# A nanobody against a type I site-specific deoxyribonuclease

This site asks a binder to cover greasy side chains while accommodating the acidic, basic and amide groups beside them, which are costly to bury without partners. It is a surface of helices and loops on a type I site-specific deoxyribonuclease from Gammaproteobacteria, possibly a single domain of the enzyme. All structures and outcomes here are computed rather than measured, and real binding may differ.

Target: MTKKTLSESDICAKYITPAVIAAGWDELLQIRREVFFTKGRVIVRGKLHTRGEQKRADYILYYKANIPLAVIEAKDNKHSVGSGMQQALNYAETLGIPFVFSSNGDGFLWHDRTGLAEKTEQELSLHAFPSPAELWQRYCQWKGLQTPEARHTVEMPYYDDGTGRAPRYYQANAIKGTSIN

Starting nanobody: DVQLVESGGGSVQAGGSLRLSCAASGKTLSLIGMGWFRQAPGKEREGVAAGILNTDVTYYADSVKGRFTVSLDNAENTVYLQMNSLKPEDTALYYCAARVSFGRGYLDPSRYAYWGQGTQVTVSS

Predicted complex (target, then binder):
């Protein structure tokens, strides 16, 4: 059985979710799977009654319950690592989420919407997925939360519209992340 | 372009203490973490202690836990290594390093982009 024969669901269960957990994300508190949303509002189990277009993100990663940091879109391993990036960027723009990932189980393509990274996009091995603390540190720089007091007391609006430009997603000339280490 | 300058090395008897410091300068905004590595003669460079800048998250090699403490001055992009209860096997050239990459491997030298020239620590019995 090769990775190429696994379903997208199997790729998530066997490679993506374990890599995210191993990076330090709490599966129960910080990793939300198959998250529905419309017009920038996340749908919480039957609470949202809008009848507009409904979309589903494969993963949303939260620092705290109301602070979403990242979106991940998954594809099976027959696709390139970046094949989900445009979909992920569209979701991140809609939801105001700064850190965007695409994965096919070999690694991640990471797109940093904050403008603070040396490179807007980079390919990561499964072992190089950022931790909650690492993304929170970059998020605080982006939002200007300079003191521990400001960071502690602020519940950032999840759905501020993220007024920046969605960077142009380049069709994946994805560099496989397996050689990063 | 980031420059790292170490200080604080020297000679000490077993059981003694030293405090190393390392200041980062240049394009430091992109730095995510800083740490200390060491290399004894004839051995590979190994991770000693490291941390994520602007957080309280730190990592230690098992051989130094309880004896060494890494700390970071986030305002100055400076990392310190307080080394207590020193042993002859701690004798090595100690390097400061800084990383721009995210992810695990805070004690893995291959994860670090910028390196200081090193400061010698010698522990005599």
């Amino acid at each position: 059985m090769t990775k190429k024969t696994l379903s997208e669901s199997d790729i998530c269960a066997k490679y993506i979710t374990p890599a995210v957990i191993a990076a330090g994300w709490d599966e129960l508190l910080q990793i939300r799977r198959e998250v529905f949303f419309t017009k920038g509002r996340v749908i919480v189990r039957g609470k949202l009654h809008t009848r507009g277009e409904q979309k589903r993100a494969d993963y949303i990663l939260y620092y705290k319950a109301n602070i979403p940091l990242a979106v991940i879109e998954a594809k099976d391993n027959k696709h390139s690592v970046g094949s989900g990036m445009q979909q992920a960027l569209n979701y991140a723009e809609t939801l105001g989420i700064p850190f965007v990932f695409s994965s096919n189980g070999d690694g991640f393509l990471w797109h940093d919407r904050t403008g603070l990274a040396e490179k807007t996009e980079q390919e990561l091995s499964l072992h190089a997925f950022p931790s909650p603390a690492e993304l929170w540190q970059r998020y605080c720089q982006w939002k200007g939360l300079q003191t521990p007091e400001a960071r502690h007391t602020v519940e950032m609006p999840y759905y501020d519209d993220g007024t920046g430009r969605a960077p142009r997603y380049y069709q994946a000339n994805a560099i496989k992340g397996t050689s990063i280490n | 372009d980031v420059q790292l300058v170490e200080s604080g090395g020297g000679s000490v008897q077993a059981g003694g203490s030293l405090r190393l410091s390392c200041a980062a300068s240049g394009k430091t905004l992109s730095l995510i973490g800083m740490g200390w590595f060491r290399q004894a003669p004839g051995k590979e460079r190994e991770g000693v202690a490291a941390g994520i800048l602007n957080t309280d998250v730190t990592y230690y090699a098992d051989s130094v836990k309880g004896r060494f403490t890494v700390s970071l001055d986030n305002a100055e992009n400076t990392v310190y290594l307080q080394m207590n209860s020193l042993k002859p096997e701690d004798t090595a050239l100690y390097y400061c390093a800084a990383r721009v990459s995210f992810g695990r491997g805070y004690l893995d030298p291959s994860r670090y982009a910028y390196w200081g020239q090193g400061t010698q620590v010698t522990v005599s019995s």

Numbering is sequential along each chain, not by an antibody scheme. Each step makes one swap in the parent, the best nanobody so far.

## CDR3 against the target

Step 1 is F102->L. Binder F102 packs against target W110, P130, E134 and R138. The variant will presumably bind far more weakly than the parent. It has no reliable docked position, perhaps because leucine is too short to span this patch.

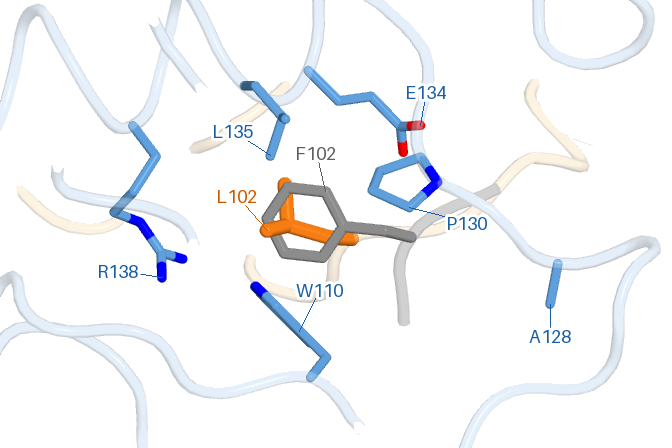
F102->L near target W110, P130, E134 and R138, with the old side chain gray, the new one orange and target residues blue. Only one of the repeated predictions is pictured each time, with dashes for its possible hydrogen bonds; some don't hold up in repeat predictions, and the text doesn't count them.

Step 2 is G103->L, where the glycine backbone hydrogen-bonds to target E134. The predicted consequence for complex formation is a large loss. No convincing complex forms, suggesting that the loop needs glycine's small size or backbone freedom here.

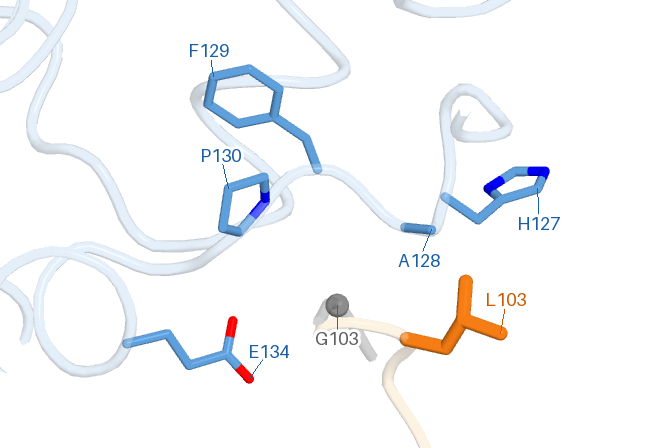
G103->L near target F129, P130 and E134.

Step 3 is Y114->R, at a tyrosine that only grazes target E118. Predicted binding holds, and the parent stays. The arginine finds no lasting partner despite the nearby acid, so this position seems peripheral.

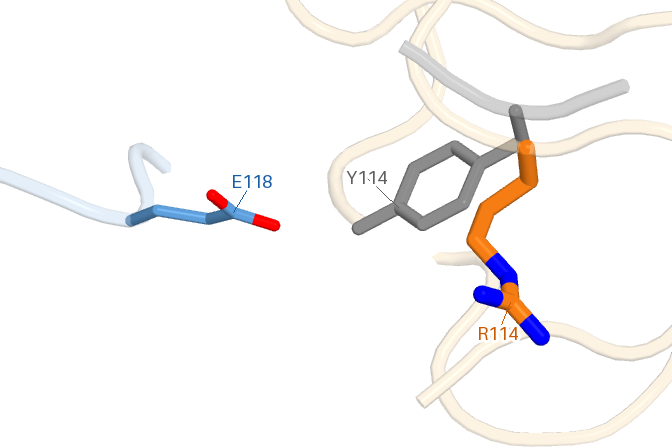
Y114->R near target E118.

## CDR1 and CDR2 on the target helix

Step 4 is I32->Y in CDR1, where isoleucine rests on target E134. Much weaker binding than the parent's is expected. The model cannot place the variant with confidence, and the ring may be too bulky for the space beside the helix.

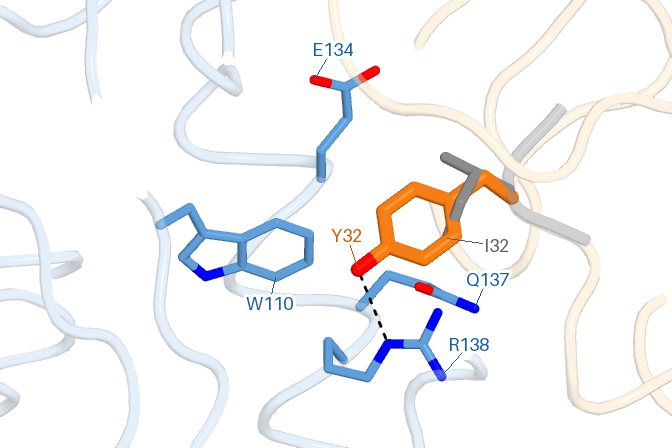
I32->Y near target E134, Q137 and R138.

Step 5 is V57->F in CDR2, where valine just brushes target A133. For complex formation, the computed result is a heavy loss. The docking becomes uncertain, so the light contact probably does not mean there is room for a ring.

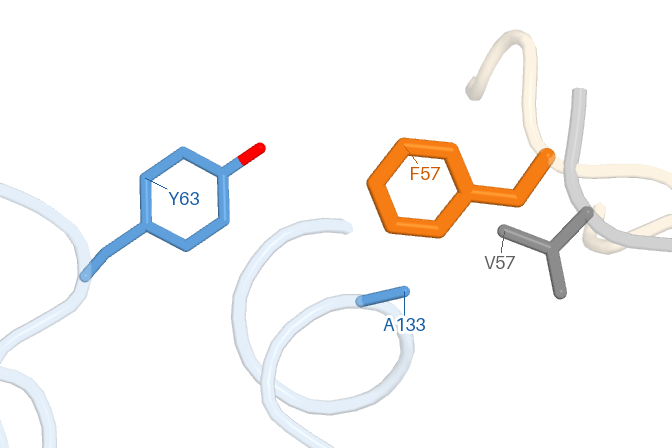
V57->F near target Y63 and A133.

## CDR3 beside target E134 and W110

Step 6 is Y106->D. The tyrosine packs on target E134 and hydrogen-bonds to it. Predicted binding improves, and this variant becomes the parent.

The aspartate puts a negative charge near target E134, which should be unfavorable, so its own contact does not explain the gain. Elsewhere, binder I32 now packs on target R138, while binder N54 hydrogen-bonds to target Q137 and packs on C140. Removing the ring may let the other loops settle against the helix.

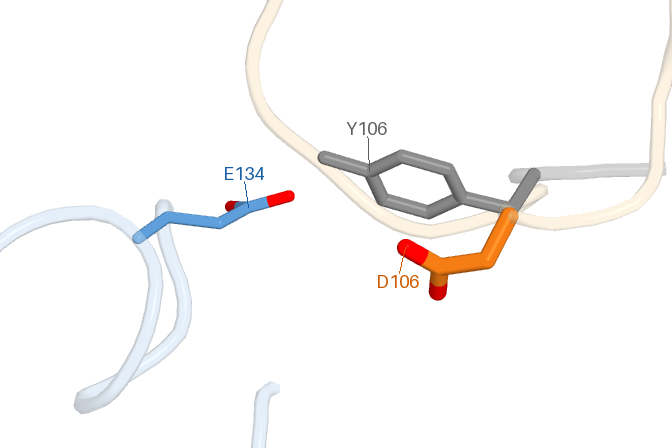
Y106->D near target E134.

Step 7 tries F102->L in the D106 parent, where the phenylalanine touches target W110, P130, E134, L135 and R138. This variant will presumably bind much more weakly than its parent. Leucine keeps target W110, E134 and L135 but loses P130 and R138, consistent with insufficient reach. New backbone hydrogen bonds, from binder L29 and L31 to target Q141 and from binder V100 to target R138, apparently do not compensate.

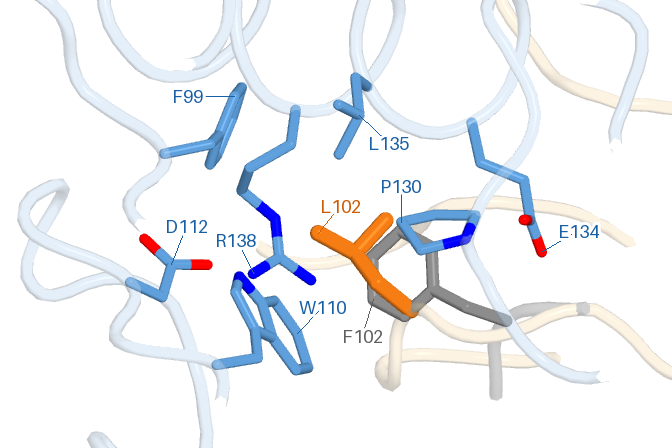
F102->L near target W110, P130, E134, L135 and R138.

Step 8 is F102->M, replacing the same ring on the same patch. The expected effect on complex formation is a gain, and M102 joins D106 in the parent.

Methionine keeps all of phenylalanine's partners. Binder R104 also gains packing on target A23 and S131 and a hydrogen bond to the backbone of target F129. A long, flexible side chain seems to offer the reach that leucine lacks while letting the neighboring loop fit more closely.

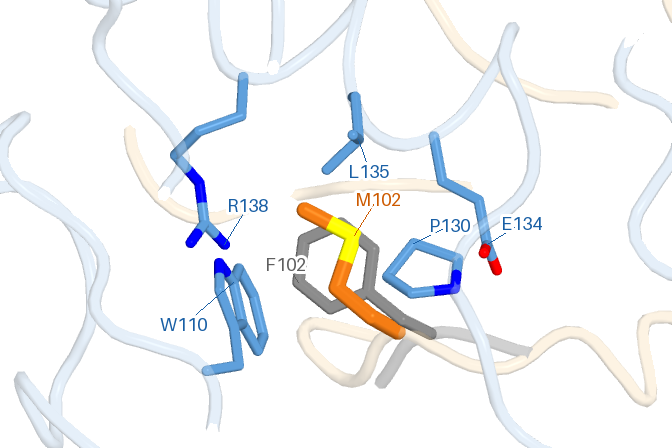
F102->M near target W110, P130, E134, L135 and R138.

## CDR1 and CDR2 around target Q137 and R138

Step 9 is N54->Q. Binder N54 hydrogen-bonds to target Q137 and R151, makes a backbone hydrogen bond with W136, and packs on Q137 and C140. Modelled binding worsens sharply. No dependable complex emerges although the amide is retained, so the extra methylene probably pushes it past its partners.

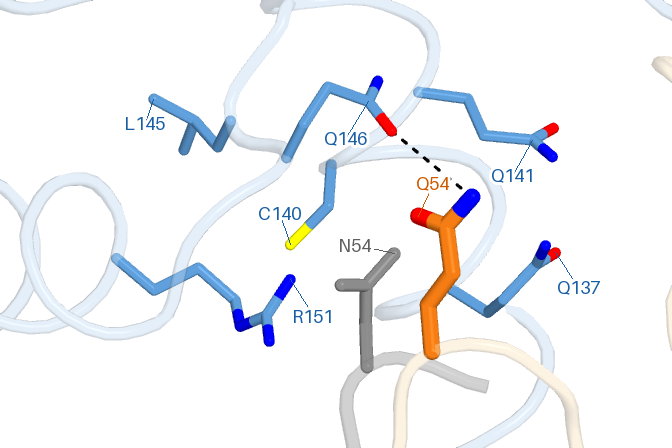
N54->Q near target Q137, C140 and R151.

Step 10 is S30->I, where the serine backbone hydrogen-bonds to target R138. The variant is expected to bind more weakly than the parent. That bond disappears, and isoleucine only skims target L116, R138 and Q141. Binder L29 trades target L116 for Q141, binder L31 also bonds to Q141, and binder R104 leaves target S131. The branched side chain appears to displace CDR1.

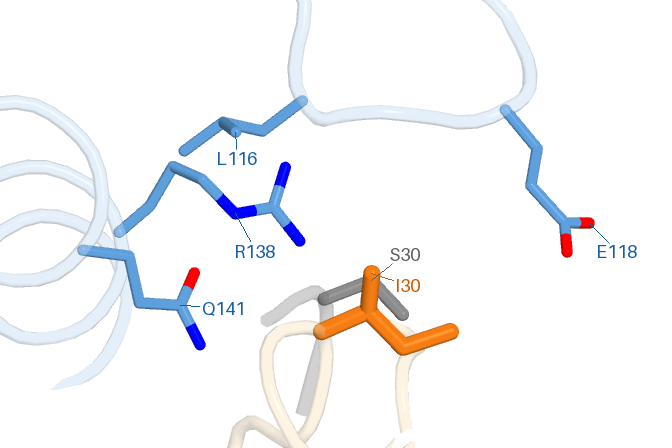
S30->I near target L116, R138 and Q141.

Step 11 is L53->T, at a leucine that packs on target Q137. The predicted consequence for the complex is a large loss. Threonine still packs there and adds a hydrogen bond, and binder I52 and L29 pick up target Q137 and Q141, respectively. However, binder N54 loses its bond to target Q137, binder I32 leaves target R138, and binder L29 leaves target L116. The new bond may come at the expense of the surrounding fit.

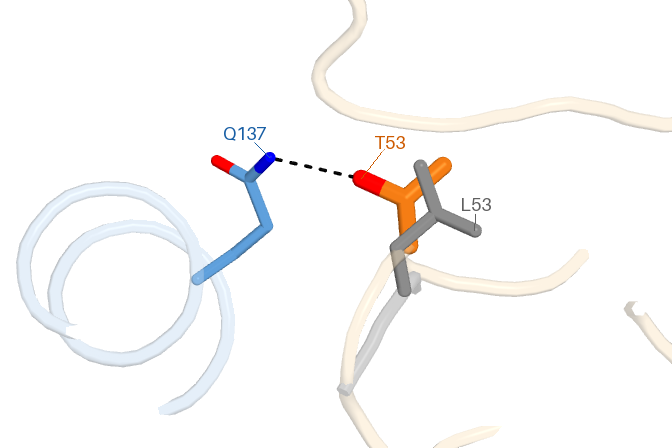
L53->T near target Q137.

## CDR3 and CDR2 along the target helix

Step 12 is S101->T, where serine makes only glancing contact with target E134. Computed binding holds, and the parent is kept. Threonine touches the same residue just as lightly, so the added methyl seems to matter little.

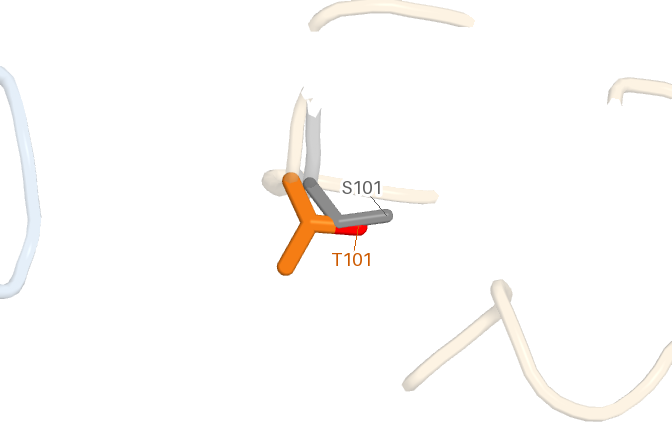
S101->T, with no target residue close enough to be drawn.

Step 13 is N54->R, replacing the asparagine that engages target W136, Q137, C140 and R151. The variant will presumably bind far more weakly than the parent. Arginine keeps only the packing on target Q137. Binder S30 and L31 lose their backbone bonds to target R138 and Q137, and binder L29 moves from target L116 to Q141, while binder R104 gains packing on target A22. As with glutamine, length is the likely problem, perhaps compounded by repulsion from target R151.

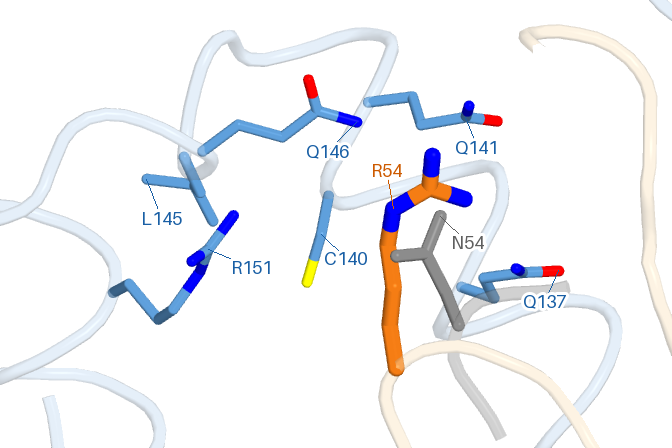
N54->R near target Q137, C140 and R151.

Step 14 is I52->G, removing a side chain that packs on target A133 and E134. Complex formation is predicted to suffer a major loss. The variant has no well-defined placement, plausibly because glycine leaves a gap against the helix and loosens CDR2.

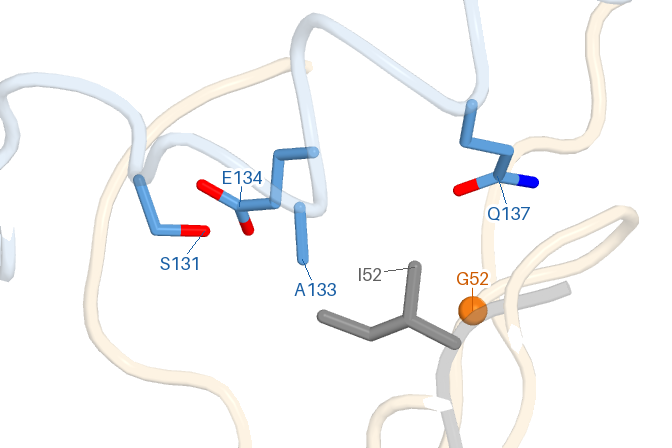
I52->G near target A133 and E134.

Step 15 is N54->S, again at the asparagine bonded to target W136, Q137 and R151. Predicted binding holds, so the parent keeps N54. Serine preserves the bonds to target W136 and Q137 and the packing on Q137 and C140, and it packs against R151 instead of hydrogen-bonding. A short polar side chain appears to be enough.

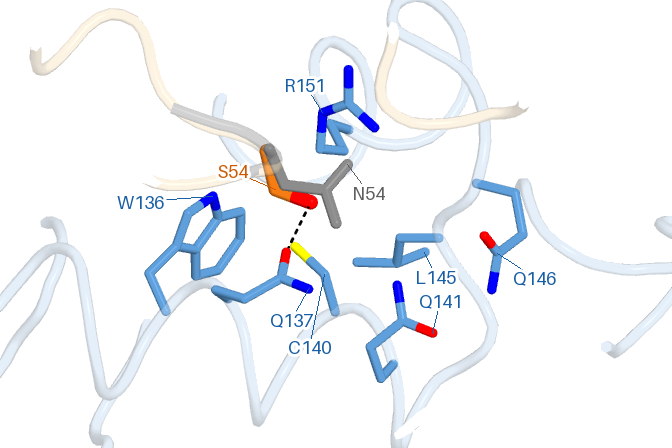
N54->S near target W136, Q137, C140 and R151.

## What this target wants

The best design carries F102->M/Y106->D. It is predicted to bind far better than the starting nanobody, with a confidently modelled interface.

Final nanobody: DVQLVESGGGSVQAGGSLRLSCAASGKTLSLIGMGWFRQAPGKEREGVAAGILNTDVTYYADSVKGRFTVSLDNAENTVYLQMNSLKPEDTALYYCAARVSMGRGDLDPSRYAYWGQGTQVTVSS

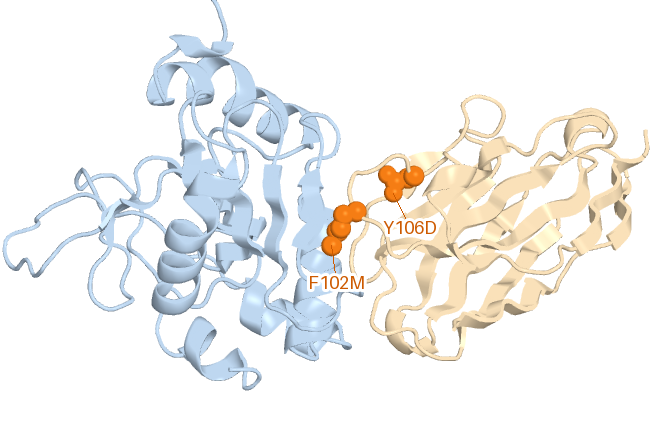
The whole final complex, with the target pale blue, the binder pale orange and the side chains that differ from the start as orange spheres.

The predictions favor a close fit around the target helix running from A133 to Q141. Target E134 is the hub, with a salt bridge to binder R99 and hydrogen bonds to the backbones of binder G103 and R104. Binder position 102 needs a hydrophobic side chain that reaches across target W110, P130, L135 and R138, with methionine preferred to phenylalanine and leucine doing poorly. Glycine is favored at 103, and aspartate beats tyrosine at 106 despite its charge.

In the other binder loops, the predictions favor aliphatic packing from I32, I52, L53 and V57, serine at 30, and a short polar residue, asparagine or serine, at 54. Positions 101 and 114 tolerate the swaps tried but gain nothing.

The models argue against aromatic rings at binder positions 32 and 57, long side chains at 54, and stripping the side chain from 52. New CDR1 bonds to target Q141 are no sign of progress, since they recur in variants predicted to bind more weakly. An added hydrogen bond seems worth little when the existing fit is disturbed.